# Mutating a minibinder against a DUF1801 domain protein

The target, a DUF1801 domain-containing protein from Alphaproteobacteria: MTDSLLYSDTEEHLANLDHCGSRDLRRAYVAIVIAALRAGYQAIPRPKGAIRELQIREPEGAQPFAVIVNQNSLLFYLRQPALRADPDLAEKARAKFAERLLDDGNSSNEVRIPLRNERDAEDVVEWLFSA

The starting design, a 94-residue minibinder: EEFEIDGDNVIVGIFEVDGILVFAQIKRLGKNYFRITIKFFDDDGQLEYTATVKFKKKNKKLSADILEDYFILLANLIIREYKDELEEIREENQ

Computed backbone of the complex, before any changes:
Amino acid sequence: MTDSLLYSDTEEHLANLDHCGSRDLRRAYVAIVIAALRAGYQAIPRPKGAIRELQIREPEGAQPFAVIVNQNSLLFYLRQPALRADPDLAEKARAKFAERLLDDGNSSNEVRIPLRNERDAEDVVEWLFSA
Amino acid sequence: EEFEIDGDNVIVGIFEVDGILVFAQIKRLGKNYFRITIKFFDDDGQLEYTATVKFKKKNKKLSADILEDYFILLANLIIREYKDELEEIREENQ
């Protein structure tokens, strides 16, 4: 057994969990990671300065999704690779999550879904990763 | 899921991920400095993962509920990472 395979990522996952302001939000984060892994993605925690990010990557290197971890919410991103792969995805997301989307003029090439609790996260990952 | 905490020094959990029984232990070595042991059972408890983690959260110890959530996440990461090794151990033990 190698003890180095997950070392740096596990530390950053713990940092992301600690940044969540409630247990319900931590459970939302965990639900997203588990669902992504089961769907065949990599779930990679990458800090960007003061921003706590979780990258959801394909094994081939594309990053169709991301999560920004804030103290009171998670922001789930449908990024350009996902929107290009499914041209209807943005419209489907708007139809599904209409009142939840905060699309204040920064949504040209991405869709941002704010998640405030575990149920919000489960709704997104069940919708997005159901096979 | 069952977690048992012996003060601030040891956290132990026994739970199941995707049909695999997991025993997990976090042992505090310092302020935010931990040794993590996770064992995955087939019938005999054959695979063990051990790592040392330093978390730079100064002036506060991590709460038990954060560490419980972390255990669940960590076990899922390890099971996905070691899936082929776990399957080989099951086949050899039959």
């Amino acid at each position: 057994m190698t003890d180095s395979l997950l070392y740096s990522d596990t530390e950053e996952h713990l940092a992301n969990l600690d940044h969540c302001g409630s247990r319900d939000l931590r459970r939302a984060y965990v639900a997203i990671v588990i669902a992504a892994l089961r769907a065949g993605y990599q779930a990679i925690p990458r800090p960007k300065g003061a921003i706590r990010e979780l990258q959801i990557r394909e094994p081939e290197g594309a990053q169709p999704f991301a999560v920004i971890v804030n103290q009171n919410s998670l922001l789930f991103y449908l990024r350009q690779p996902a929107l290009r792969a499914d041209p209807d995805l943005a419209e489907k997301a708007r139809a599904k999550f209409a009142e939840r989307l905060l699309d204040d003029g920064n949504s040209s090439n991405e869709v941002r879904i704010p998640l405030r609790n575990e149920r919000d996260a489960e709704d997104v990952v069940e919708w997005l990763f159901s096979a | 899921e069952e977690f048992e905490i012996d003060g601030d020094n040891v956290i132990v959990g026994i739970f199941e991920v995707d049909g695999i029984l997991v025993f997990a232990q976090i042992k505090r070595l310092g302020k935010n400095y931990f040794r993590i042991t996770i064992k995955f059972f087939d019938d005999d408890g054959q695979l063990e993962y051990t790592a040392t983690v330093k978390f730079k959260k100064k002036n506060k110890k991590l709460s038990a509920d954060i560490l419980e959530d972390y255990f669940i996440l960590l076990a899922n990461l390890i099971i996905r990472e070691y899936k082929d090794e776990l399957e080989e151990i099951r086949e050899e033990n039959q």

The site lay mainly on the target's helices, where Leu14, Leu17, Val30, Val33, Ile34 and Leu37 formed a nonpolar surface. Around it stood polar target residues, including Glu11, Asp18, Arg23, Arg26, Arg27 and Arg38. The binder faced this site with its helix, its fifth strand and nearby loops.

Nothing was measured in a laboratory: all structures and effects were a computer model's predictions. Each variant was built on and compared with the best design so far, called the working design, and mutations were carried forward only where stated.

## 1. Ile78Asp

Given Ile78Asp, the model expected diminished binding. Ile78, in the binder's helix, had rested against target Leu6, and with aspartate there the binder could not be placed reliably. A carboxylate probably paid too much to shed its water beside a leucine.

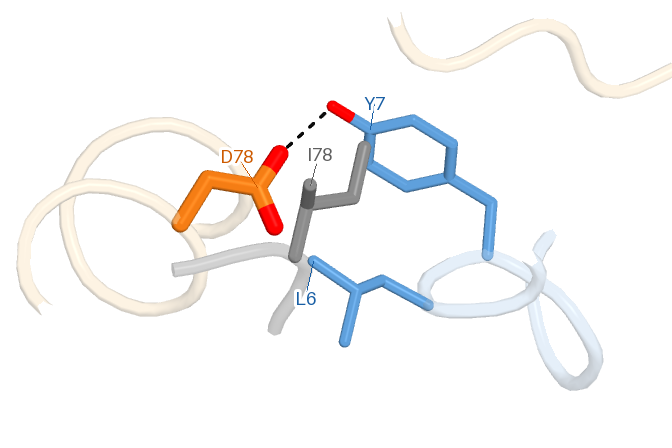
Binder Ile78Asp with target Leu6 and Tyr7, showing the old side chain in gray, the new in orange and target residues in blue. Here and below, any dashes link polar atoms that lie close in one sampled model; the discussion ignores those that don't recur across predictions.

## 2. Asn76His

Asn76His left the binder's predicted hold tighter and was carried forward. Both side chains met target Ile34 from the helix, though a flat ring may cover it better. Elsewhere, binder Phe55 moved from target Ala15 and Asp18 to Glu11, which also gained a hydrogen bond from the backbone of binder Lys56.

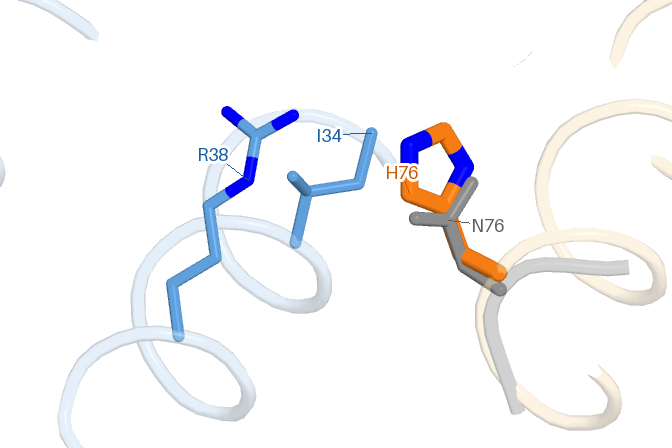
Binder Asn76His with target Ile34 and Arg38.

## 3. Lys57Ile

Modelling Lys57Ile suggested much poorer binding. The loop lysine had lain against target Leu14, whereas isoleucine found no lasting partner. The shorter, branched side chain perhaps lacked the necessary reach or flexibility.

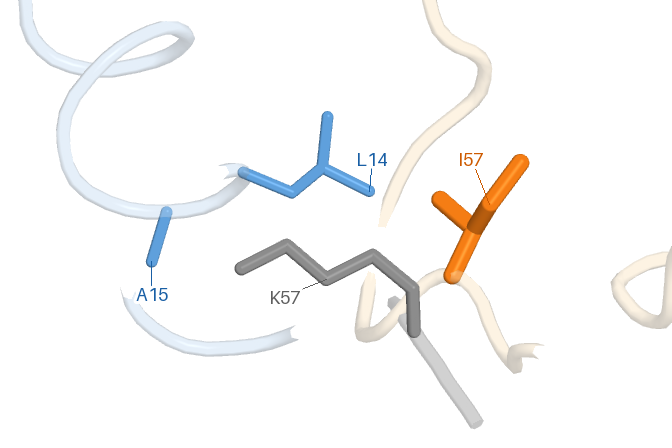
Binder Lys57Ile with target Leu14 and Ala15.

## 4. Thr52Ile/His76Phe

With Thr52Ile/His76Phe, the model expected weaker binding. Strand position 52 exchanged a backbone hydrogen bond with target Asp3 for a glancing contact with Tyr7. Binder Phe76 reached target Leu37 and Arg38 as well as Ile34, but binder Phe55 and Lys56 lost target Glu11. This variant alone could not apportion the loss between the mutations.

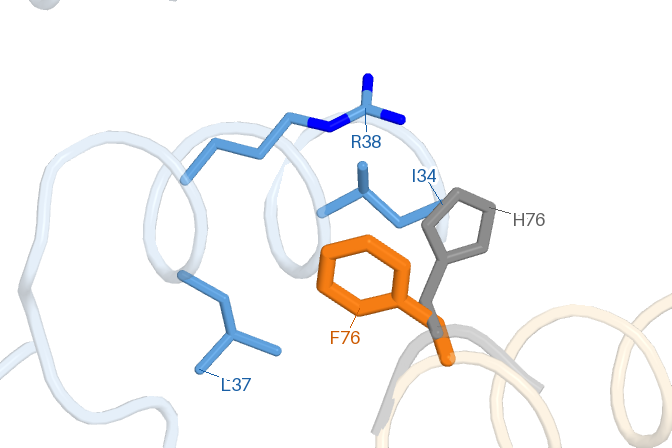
Binder His76Phe with target Ile34, Leu37 and Arg38.

## 5. His76Phe

His76Phe by itself also loosened the predicted hold. Phenylalanine again spread from target Ile34 onto Leu37 and Arg38, while the salt bridge from binder Asp18 to target Arg38 disappeared, as did the contacts of binder Phe55 and Lys56 with target Glu11. Broader packing apparently failed to repay the losses elsewhere.

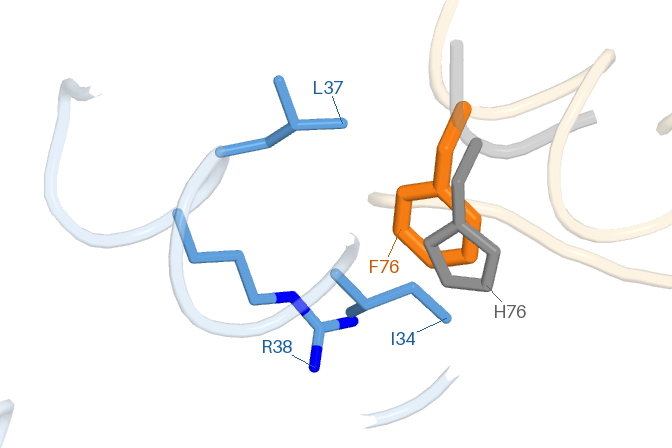
Binder His76Phe alone, with target Ile34, Leu37 and Arg38.

## 6. Arg80His

The calculation for Arg80His suggested better binding, and the mutation joined the working design. This helix position stayed against target Leu37, though it lost a hydrogen bond to that residue's backbone. Removing a positive charge near target Arg38 may have helped. Binder Asp69 also switched from target Arg23 to Arg27, and binder Tyr70 moved its hydrogen bond from target Thr10 to Asp18.

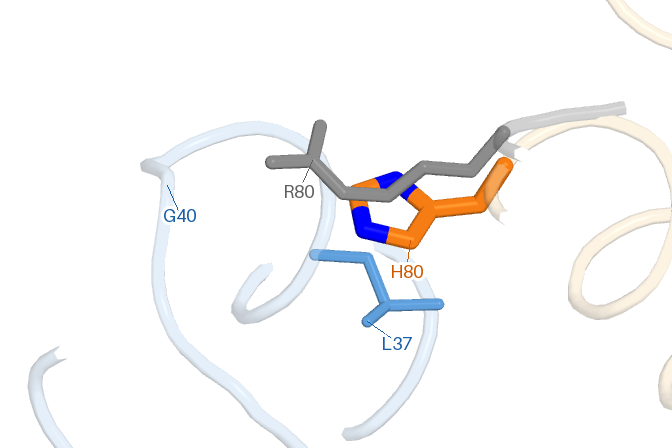
Binder Arg80His with target Leu37 and Gly40.

## 7. Thr52Ile

Given Thr52Ile alone, the expected binding was diminished. In this background neither threonine nor isoleucine held a stable contact with the target, so local contacts offered no explanation. Farther along the binder, Val53 lost target Thr10, and Phe55 and Lys56 lost target Glu11, while other contacts formed.

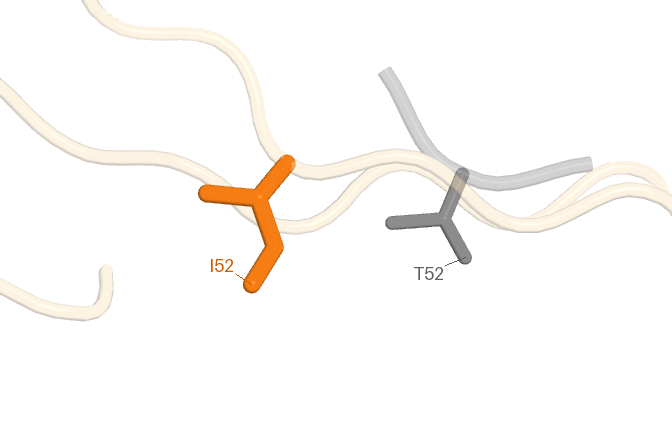
Binder Thr52Ile, with the old binder laid onto the new pose and no target residue near enough to draw.

## 8. Lys54Arg

Lys54Arg left the predicted hold about as it was. The strand lysine had no regular partner, and arginine only grazed target Glu11. Opposite charges seemingly gained little from so marginal an encounter.

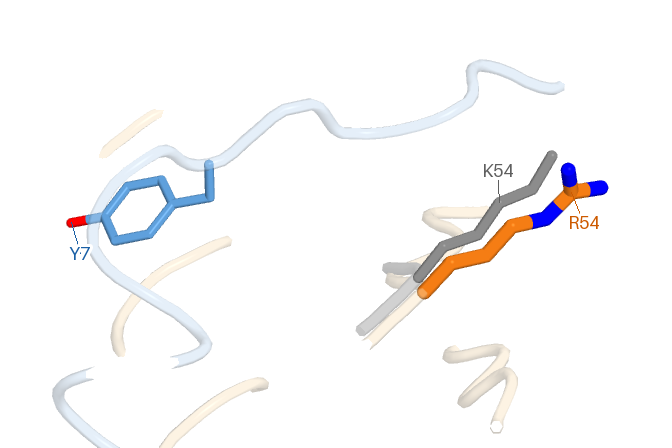
Binder Lys54Arg with target Tyr7.

## 9. Tyr70Val/Leu74Ser

Modelling Tyr70Val/Leu74Ser pointed to far poorer binding. In the binder's helix, Tyr70 had covered target Leu14 and Leu17 and hydrogen-bonded to target Asp18; valine retained only Leu14. Binder Leu74 had pressed on target Thr10, which serine scarcely reached. Both mutations removed nonpolar bulk, a likely cause, but their shares could not be separated.

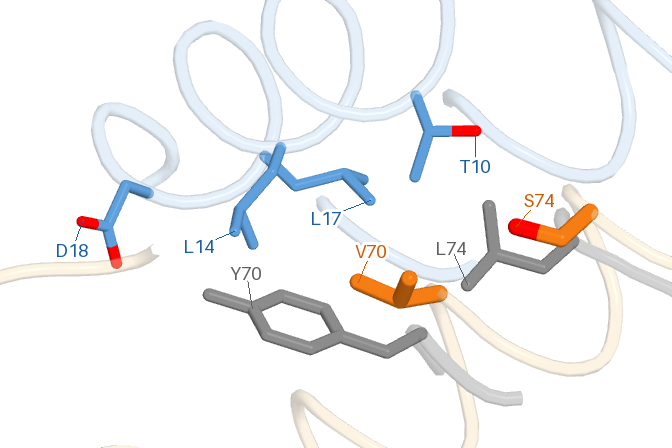
Binder Tyr70Val/Leu74Ser with target Thr10, Leu14, Leu17 and Asp18.

## 10. Leu73Gly

With Leu73Gly, the model expected greatly diminished binding. Binder Leu73 had nestled among target His13, Leu17 and Val33, and without it no dependable arrangement of the complex emerged. Glycine presumably emptied that pocket and may also have destabilized the helix.

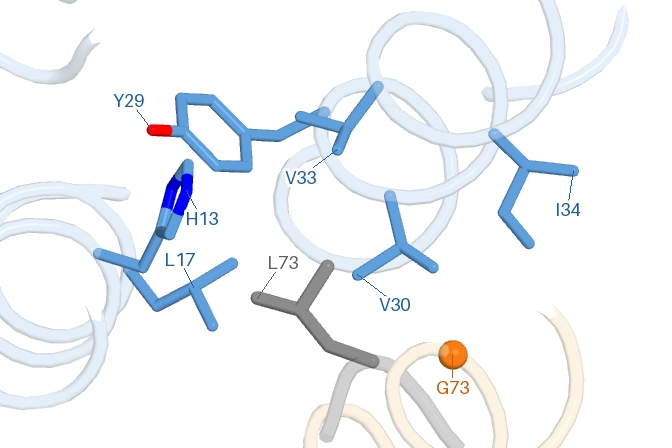
Binder Leu73Gly with target His13, Leu17, Tyr29, Val30, Val33 and Ile34.

## 11. Asp69Arg/Leu73Thr

Asp69Arg/Leu73Thr made the predicted hold far looser and the binder's placement uncertain. Binder Asp69 had formed salt bridges with target Arg26 and Arg27, which would tend to repel an arginine. Threonine, meanwhile, offered a smaller, more polar filling for the leucine's pocket. Either mutation might have been enough.

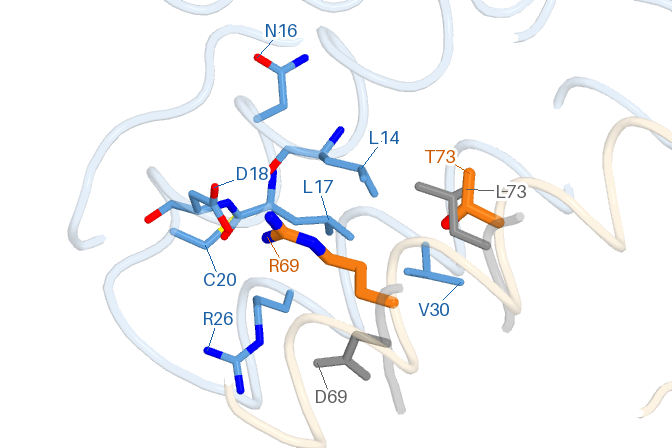
Binder Asp69Arg/Leu73Thr laid onto the earlier design's pose, with target Leu14, Asn16, Leu17, Asp18, Cys20, Arg26 and Val30.

## 12. Lys54Ser

The calculation for Lys54Ser suggested essentially unchanged binding. Serine brushed target Glu11 where lysine had made no persistent contact, and binder Asp65 lost its salt bridge to target Arg26. Having accepted both arginine and serine, position 54 appeared to depend little on its side chain.

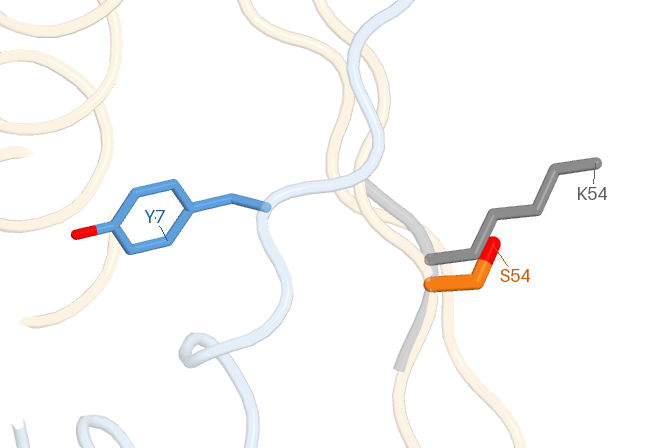
Binder Lys54Ser with target Tyr7.

## 13. Tyr70Asn

Given Tyr70Asn, the model expected much weaker binding and could not position the binder with confidence. Asparagine can form hydrogen bonds, but it probably could not span target Leu14, Leu17 and Asp18 as tyrosine had. Together with the valine-containing variant, this implied a need for the large ring.

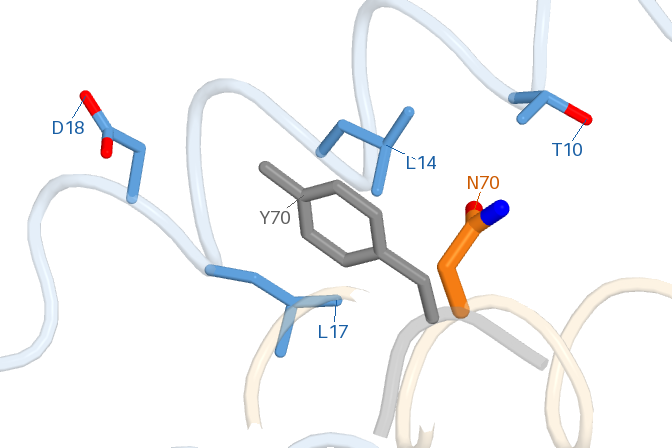
Binder Tyr70Asn with target Thr10, Leu14, Leu17 and Asp18.

## 14. Ile66Val

Ile66Val left the computed hold much the same. One carbon smaller, this helix residue kept its contact with target Arg26 but no longer reached target Asp18. That meeting of an aliphatic group with an acidic residue had apparently contributed little.

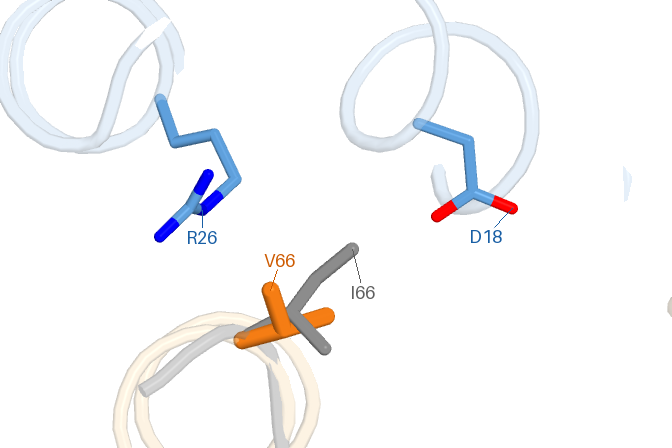
Binder Ile66Val with target Asp18 and Arg26.

## 15. Asp18Glu

Modelling Asp18Glu, in a binder loop, suggested no real change in binding. Both acids formed a salt bridge with target Arg38. The loop and the flexible arginine could presumably accommodate the extra methylene group.

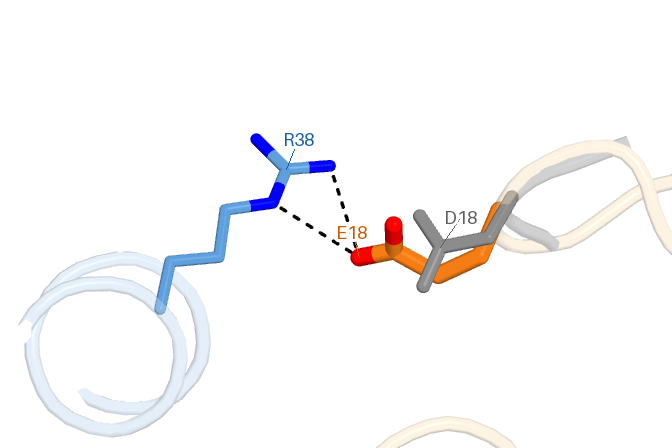
Binder Asp18Glu with target Arg38.

## 16. Leu77Tyr

With Leu77Tyr, the expected binding fell sharply. Leucine had leaned from the helix onto target His13, whereas tyrosine lay against target Leu37. Binder Leu73 also lost target Leu17, and binder Tyr70 shifted its hydrogen bond from target Asp18 to Thr10. The ring may have been too bulky, disturbing the fit of its neighbours.

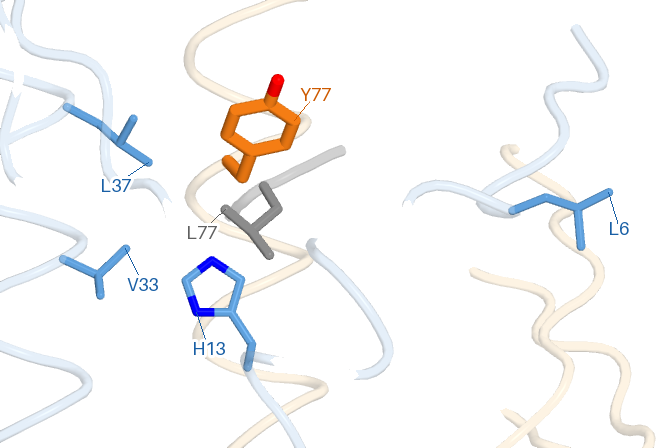
Binder Leu77Tyr with target Leu6, His13, Val33 and Leu37.

## 17. Glu68Gln

Glu68Gln left the predicted hold roughly unaltered. Salt bridges from this helix position to target Arg23 and Arg27 dwindled to faint contacts. Ion pairs exposed to water often yield little net energy, which may explain the tolerance.

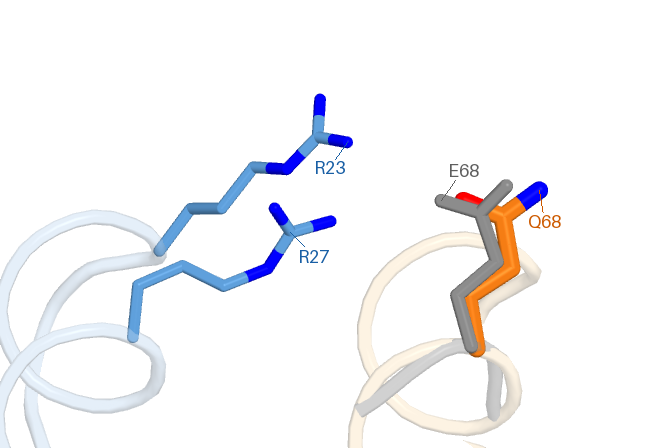
Binder Glu68Gln with target Arg23 and Arg27.

## 18. Lys57Leu

The calculation for Lys57Leu suggested poorer binding. By now the loop lysine formed a salt bridge with target Asp18. Leucine settled against target Leu14 instead, the binder shifted, and its Phe55 lost target Glu11 and Leu14. As with isoleucine, a branched hydrocarbon seemed a poor substitute for a long, charged side chain.

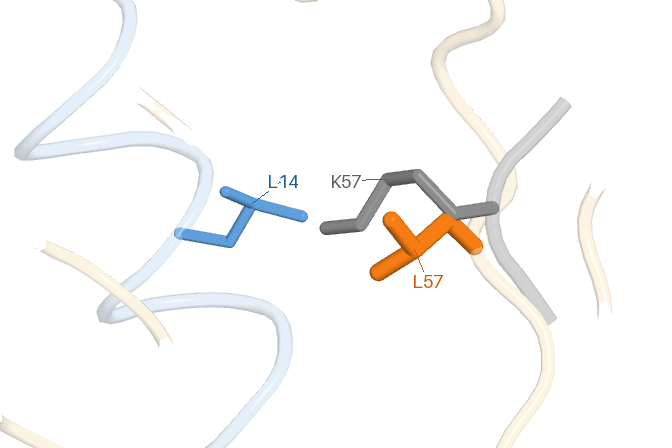
Binder Lys57Leu with target Leu14, the old binder laid onto the new pose.

## 19. Thr52Ile/Ile66Phe

Given Thr52Ile/Ile66Phe, the model expected improved binding, and both mutations were kept. Binder Phe66 retained target Asp18 and Arg26 and extended onto Leu14 and Leu17, while position 52 still had no lasting partner. The binder shifted, its Asp69 regaining target Arg23 and its Tyr70 the backbone of target Thr10. Since Thr52Ile alone had been unfavorable in the same working design, the gain probably came from the ring reaching the nonpolar surface, although Ile66Phe was never tried alone.

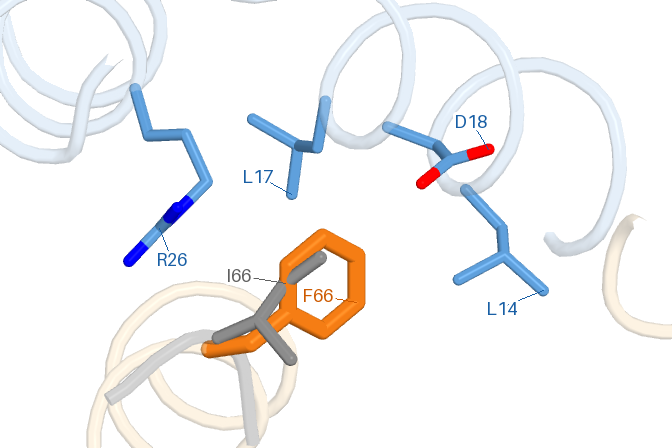
Binder Ile66Phe with target Leu14, Leu17, Asp18 and Arg26.

## The final design and the target's preferences

The best design carried Thr52Ile/Ile66Phe/Asn76His/Arg80His. It was predicted to bind far better than the starting design, with a confidently modelled interface.

Final sequence: EEFEIDGDNVIVGIFEVDGILVFAQIKRLGKNYFRITIKFFDDDGQLEYTAIVKFKKKNKKLSADFLEDYFILLAHLIIHEYKDELEEIREENQ

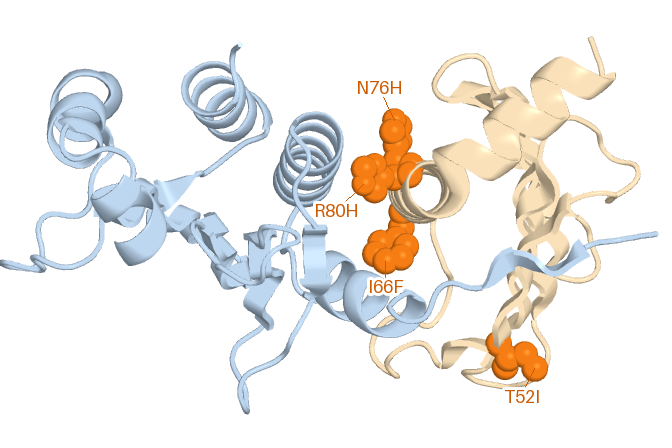
The final complex, with the target in pale blue, the binder in pale orange and side chains that differ from the start as orange spheres.

The predictions favored a binder helix that laid large, well-fitted side chains across the target's nonpolar surface. Aromatic rings at binder positions 66 and 70 covered target Leu14 and Leu17, and leucines at 73 and 77 flanked target His13. Toward the edge, histidine was preferred to asparagine or phenylalanine at 76, beside target Ile34, and to arginine at 80, beside target Leu37. Binder Glu48, Tyr49 and Tyr82 also engaged the target's N-terminal segment in the final model, but were never varied.

Around this core, the favored designs kept lysine at binder position 57 and acids at 18 and 69, facing the target's arginines, although the charge of neither acid was tested in isolation. Positions 54 and 68 tolerated the mutations tried. The changes to avoid, by these predictions, were small residues at 70 or 73, tyrosine at 77, aspartate at 78 and branched hydrocarbons at 57. Added bulk appeared to pay where it reached nonpolar target surface that had room to receive it.